# Nanobody replacements at the RecX interface

The target was the bacterial regulatory protein RecX.

Target sequence: MSLDTGHDFEIAPGSVPAGLPAVGEVVPEPVLRALALAAERKQVARAVFAQLDRRLQPVARLRDRLQEQGYGDEAIADVLGQLAAKGIHSDRRYAEAFCRDRLLGRAVGRRYLVQKLREKRVDPGLAGEVAAEILDDDTEAELALAAAAARWARLRGANDQRALAKVVRFLIGRGFGPGVAQTAARRTRPAAAADS

Starting nanobody, numbered sequentially along the chain: QVQLQESGGGLVQPGGSLRLSCAASGFTSDILYMRWYRQAPGEEREFVAFIFVSLGLTNYADSVKGRFTISRDNGKNTLYLQMNSLKPEDTAVYFCVARLFSGRKSWGQGTQVTVSS

All structures here were computed, so every effect on binding is a prediction rather than a measurement.

## The edges of CDR2 and CDR1

The first candidate carried N59->D in CDR2, where the asparagine lay against RecX A146. The predicted loss was large, and no reliable docking emerged. An added negative charge probably sat badly near the target's acidic E142.

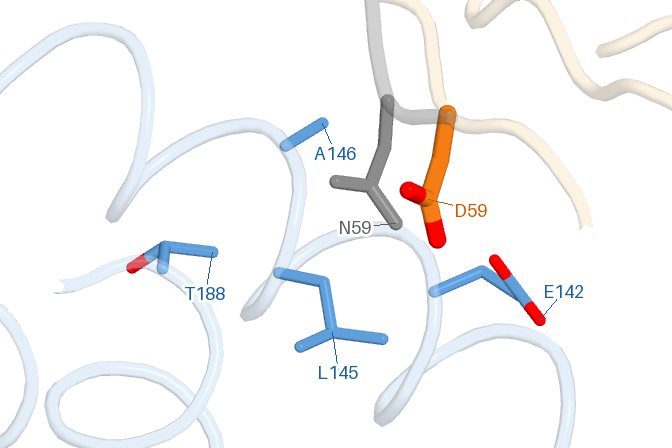
N59->D, with the old side chain gray, the new one orange, and target E142, L145, A146 and T188 blue. The close-ups each come from a single predicted structure, whose polar contacts are dashed; the text goes by what most predictions agree on, which may be fewer bonds.

Next came S29->F in CDR1, at a serine that only grazed RecX R100. The ranking hardly moved. F29 hydrogen-bonded to R100 through its backbone, which needs no aromatic ring, while nanobody R35 lost its salt bridge to target E142.

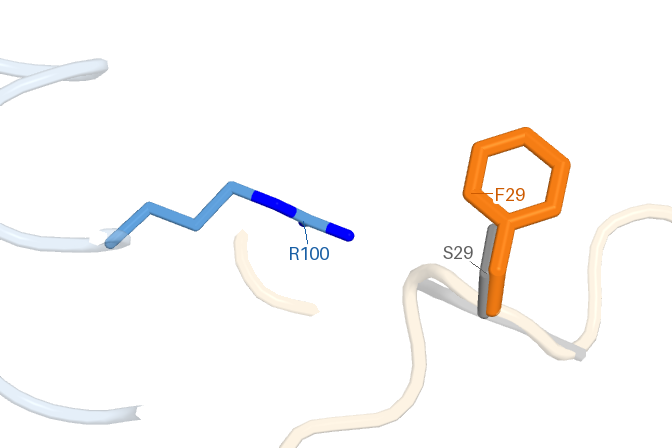
S29->F beside target R100.

N59->Y returned to the asparagine resting on target A146, and the candidate ranked level with the baseline. The tyrosine spread across RecX L145, A146 and T188. This edge apparently had room for a neutral ring but did not reward it.

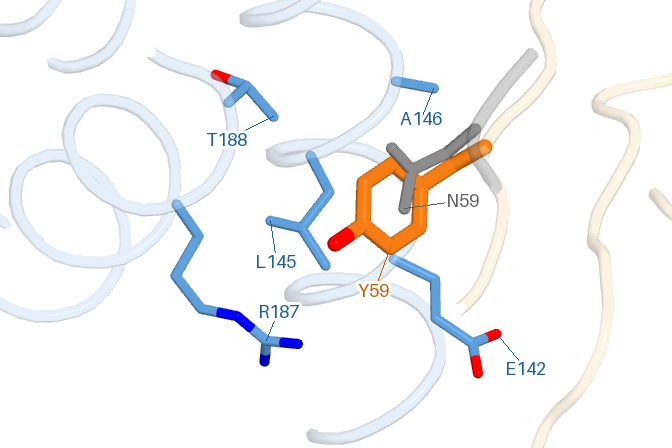
N59->Y with target E142, L145, A146 and T188.

## Around the periphery

T58->A in CDR2 was combined with R104->S and K105->L in CDR3. The threonine had brushed RecX A146 and A149, and neither basic residue had a lasting contact. The modelled interface was essentially unchanged. A58 stayed marginal and the CDR3 pair remained unengaged, suggesting that these side chains contributed little.

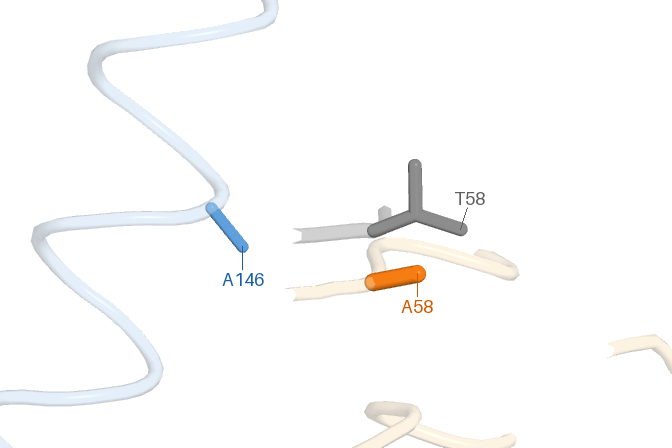
T58->A near target A146.

Another candidate joined D30->E and M34->E in CDR1 with T58->S. D30 had formed a salt bridge with target R100, M34 had no stable contact, and T58 skimmed target A146 and A149. A predicted gain made this the new baseline. E30 kept the bridge, E34 stayed off the target, and S58 remained peripheral. Glutamate's longer reach may have helped at position 30, but the contacts neither explained the gain nor singled out a replacement.

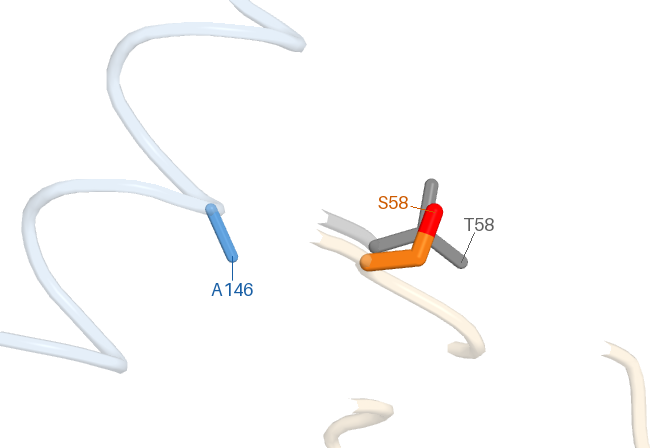
T58->S near target A146.

S102->G removed a CDR3 side chain that had only fleeting contact with RecX E133. The candidate ranked lower and was dropped. The glycine grazed target E133 and I134, while nanobody F50 lost contact with target A146. Extra loop flexibility was a plausible cause.

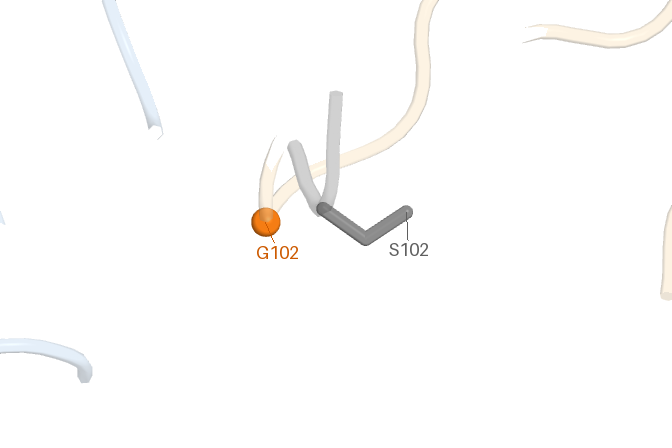
S102->G, with no target residue close enough to draw.

## The E142 helix and the R106 loop

R35->H, L55->Y and S102->V spanned all three CDRs. In the baseline, R35 made a salt bridge with RecX D138 and leaned on E142, L55 lay on target G105 and R106, and S102 brushed target E133. The modelled interface improved, and all three were carried forward.

H35 hydrogen-bonded to target E142, which also gained a hydrogen bond from nanobody Y33 and contact with nanobody F52. Y55 bonded to the backbone of RecX L103 and R106, and V102 made no steady contact. A closer fit around E142 may have helped, though this candidate alone could not assign credit.

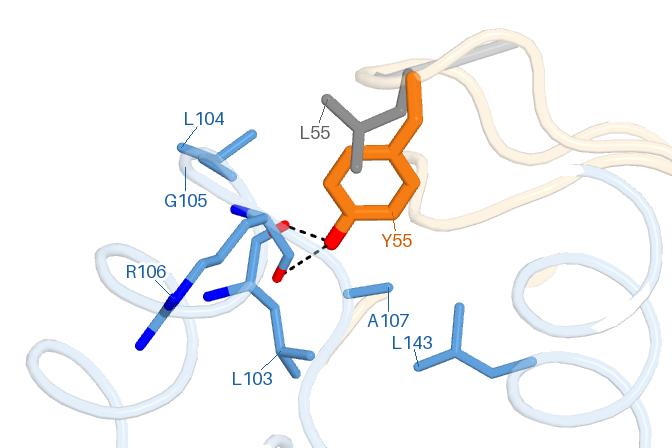
L55->Y with target L103 through A107 and L143.

S29->D, L32->Q and Y33->W all fell in CDR1. The backbone of S29 bonded to RecX R100, L32 grazed target I134 and T139, and Y33 both pressed against and hydrogen-bonded to target T139 and E142. The candidate ranked far lower, with no dependable binding mode. Tryptophan is bulkier and lacks tyrosine's hydroxyl, making it a reasonable but unproven suspect.

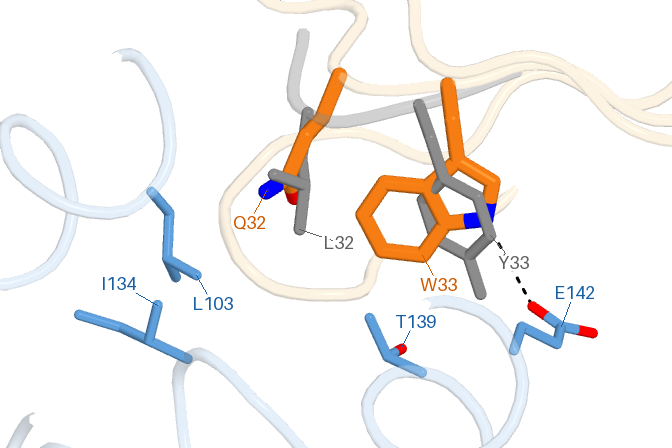
Y33->W and L32->Q with target L103, I134, T139 and E142.

Y33->N was tried with S54->M and N59->R. Y33 held target T139 and E142, S54 rested on target L104, and N59 now only skirted target L145 and T188. The result was a large predicted loss. M54 still met L104 and R59 reached L145. N33 retained a hydrogen bond to E142 but lost the ring's packing and the bond to T139, suggesting that polarity alone could not substitute for tyrosine.

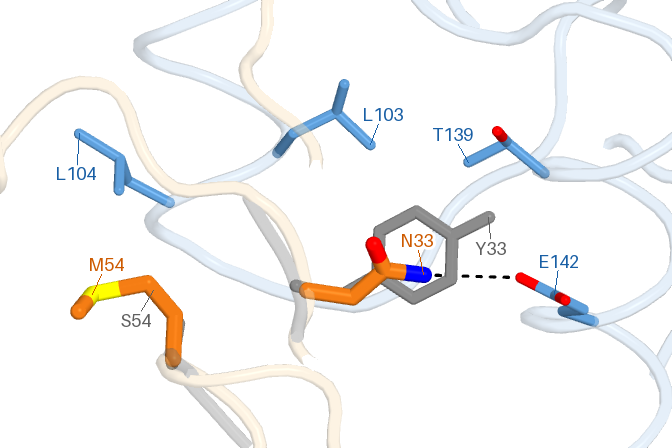
Y33->N and S54->M with target L103, L104, T139 and E142.

Y55->L restored the original leucine in place of a tyrosine that bonded to the backbone of RecX L103 and R106 and also covered A107. This candidate ranked higher and became the baseline. L55 nestled against target G105, R106 and A107, nanobody S54 gained a hydrogen bond to the target L104 backbone, and nanobody F52 reached target T139. The smaller side chain seemingly let its neighbors settle better. The earlier gain therefore probably came from H35, V102 or both.

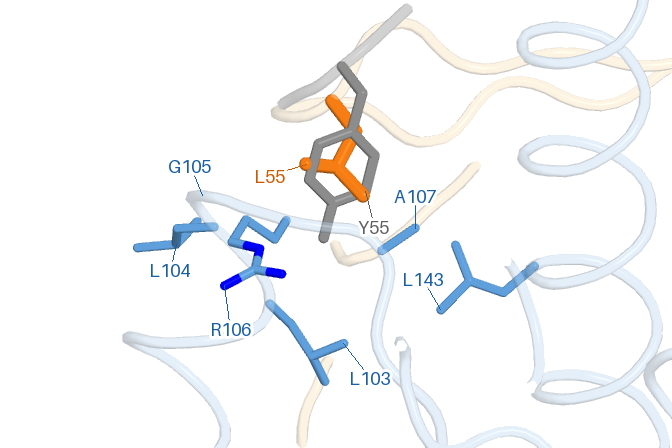
Y55->L with target L103 through A107 and L143.

## The central contacts and CDR3

H35->R, S54->A and R99->K each altered a polar contact. H35 bonded to RecX E142 and S54 to the target L104 backbone. R99, in CDR3, bonded to the backbone of target E133 and I134 and formed a salt bridge with D136. The modelled interface deteriorated sharply.

R35 formed a salt bridge with E142, but nanobody Y33 lost its hold there. A54 kept only packing, and K99 merely brushed E133 and I134. Lysine keeps the charge but lacks arginine's spread of hydrogen-bond donors, one of several possible causes.

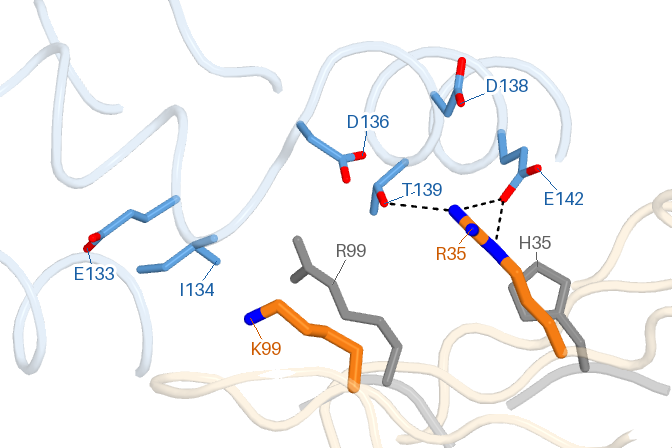
R99->K and H35->R with target E133, I134, D136, T139 and E142.

Within CDR2, F52->M accompanied L55->G and S58->R. F52 had covered RecX T139, E142 and L143, L55 lay along target G105 to A107, and S58 grazed target A146. A steep predicted loss followed. The nanobody shifted, M52 met target R106 and L143, and neither G55 nor R58 held a contact. Nanobody R99 also lost its bonds to the target backbone. Reduced hydrophobic bulk likely unseated the loop.

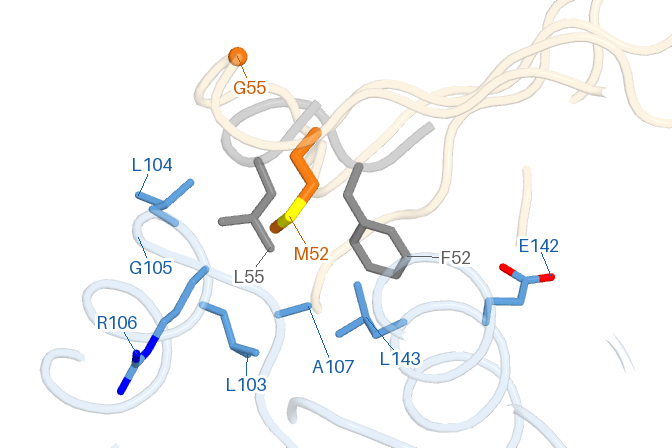
F52->M and L55->G with target L103 through A107, E142 and L143.

H35->R was then combined with F50->E and F52->E. All three original residues contacted RecX E142, with F50 also on target A146 and F52 on target T139 and L143. The candidate ranked far below the baseline, and its placement was uncertain. Exchanging rings for carboxylates beside a glutamate plausibly cost packing and added repulsion.

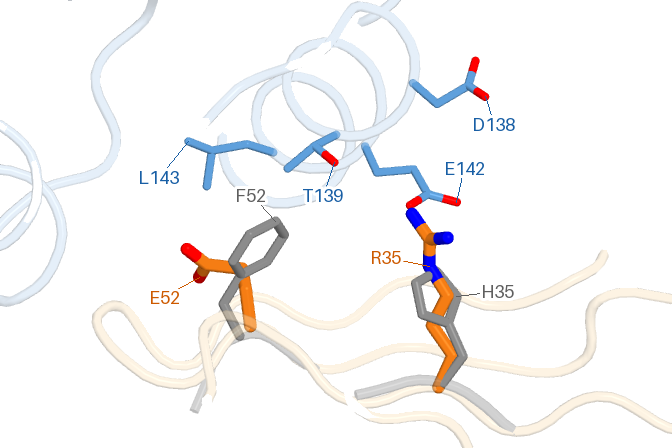
F52->E and H35->R, laid onto the earlier design's pose, with target D138, T139, E142 and L143.

F50->W, L55->F and F101->S changed the phenylalanine on target E142 and A146, the leucine on the target's R106 loop, and the CDR3 phenylalanine against target R100 and L104. The predicted loss was severe, leaving no trustworthy complex. Crowding in CDR2 or lost packing in CDR3 could have been responsible.

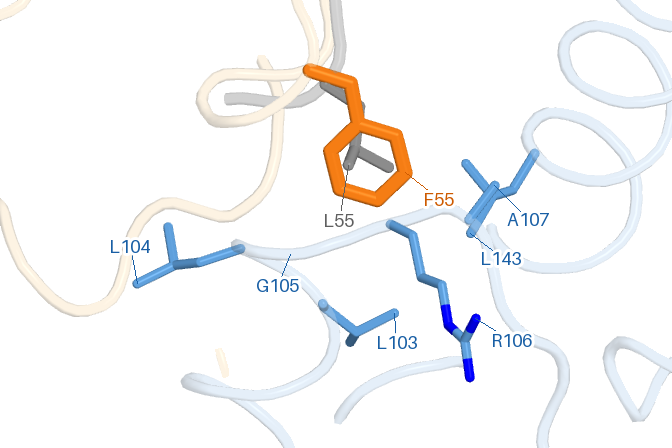
L55->F with target L103 through A107 and L143.

E30->D, H35->R and R99->D affected the partners of RecX R100, E142 and D136, respectively. Here the modelled interface deteriorated greatly. D30 kept its salt bridge and R35 paired with E142, but the pose moved and nanobody Y33 lost its hydrogen bonds. D99 only grazed target T139, and its negative charge probably suited the area around D136 poorly.

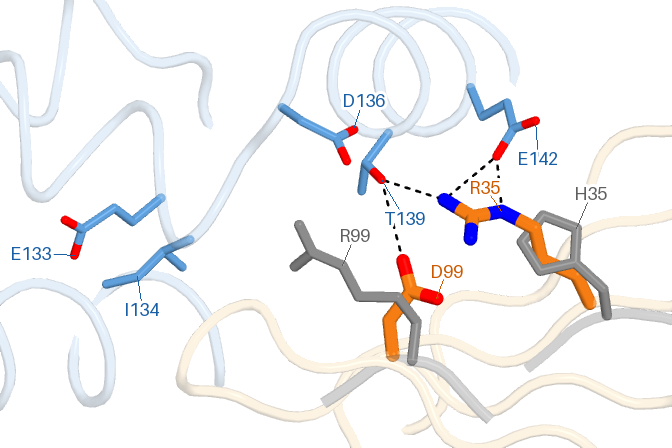
R99->D and H35->R with target E133, I134, D136, T139 and E142.

H35->R was also tested alone, replacing the histidine that touched and hydrogen-bonded to RecX E142. The candidate ranked much lower. Arginine made a salt bridge with E142, yet nanobody Y33 lost that residue and nanobody F52 lost target T139. The longer side chain apparently disrupted contacts worth more than the bridge. Since this replacement sufficed for a large predicted loss, the other candidates containing it said little about their accompanying replacements.

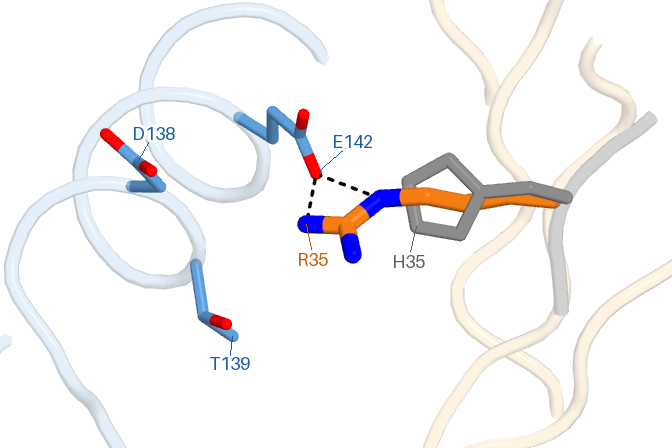
H35->R with target D138, T139 and E142.

E30->F, L57->I and F101->L changed the salt bridge to RecX R100, a CDR2 contact with target A146, and the ring against target R100 and L104. The outcome was a heavy predicted loss without a credible docking. Removing both the charge partner and the ring beside R100 was a possible cause, though no replacement was isolated.

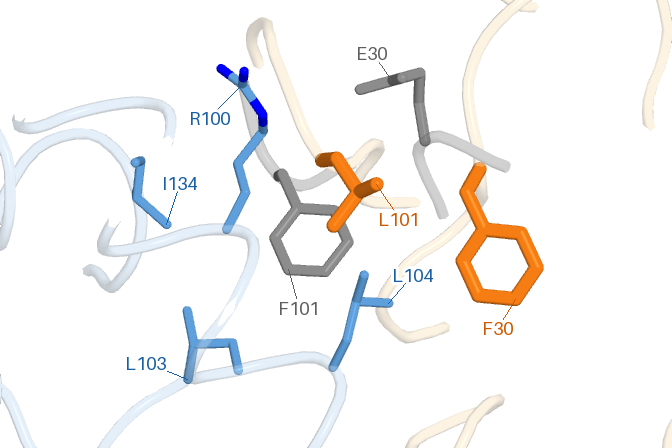
F101->L and E30->F with target R100, L103, L104 and I134.

## What RecX wants from a binder

The best design was the baseline reached with Y55->L, carrying D30->E, M34->E, R35->H, T58->S and S102->V. It ranked far above the start, with a confidently predicted interface.

Final sequence: QVQLQESGGGLVQPGGSLRLSCAASGFTSEILYEHWYRQAPGEEREFVAFIFVSLGLSNYADSVKGRFTISRDNGKNTLYLQMNSLKPEDTAVYFCVARLFVGRKSWGQGTQVTVSS

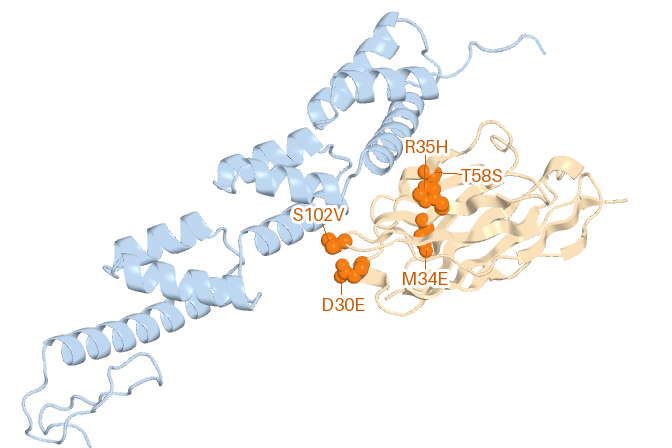
The final complex, with RecX pale blue, the nanobody pale orange, and side chains differing from the start as orange spheres.

The predictions favored nanobody Y33, H35, F50 and F52 clustered around target E142, supplying rings for packing and, from Y33 and H35, hydrogen bonds. Along the target's L104 to A107 stretch, they favored a small polar S54 and an aliphatic L55, with nanobody L57 on target A146. On the flanks, acidic E30 and aromatic F101 met target R100, while R99 engaged target D136 and the nearby backbone. Support was firmest for H35 and L55, as the other positions were changed only in combinations or in no isolating test.

The predictions argued against arginine at nanobody position 35, tyrosine at 55, aspartate at 59 and glycine at 102, and more tentatively against stripping the interface's aromatic rings. An extra salt bridge or hydrogen bond did not pay when neighboring contacts suffered.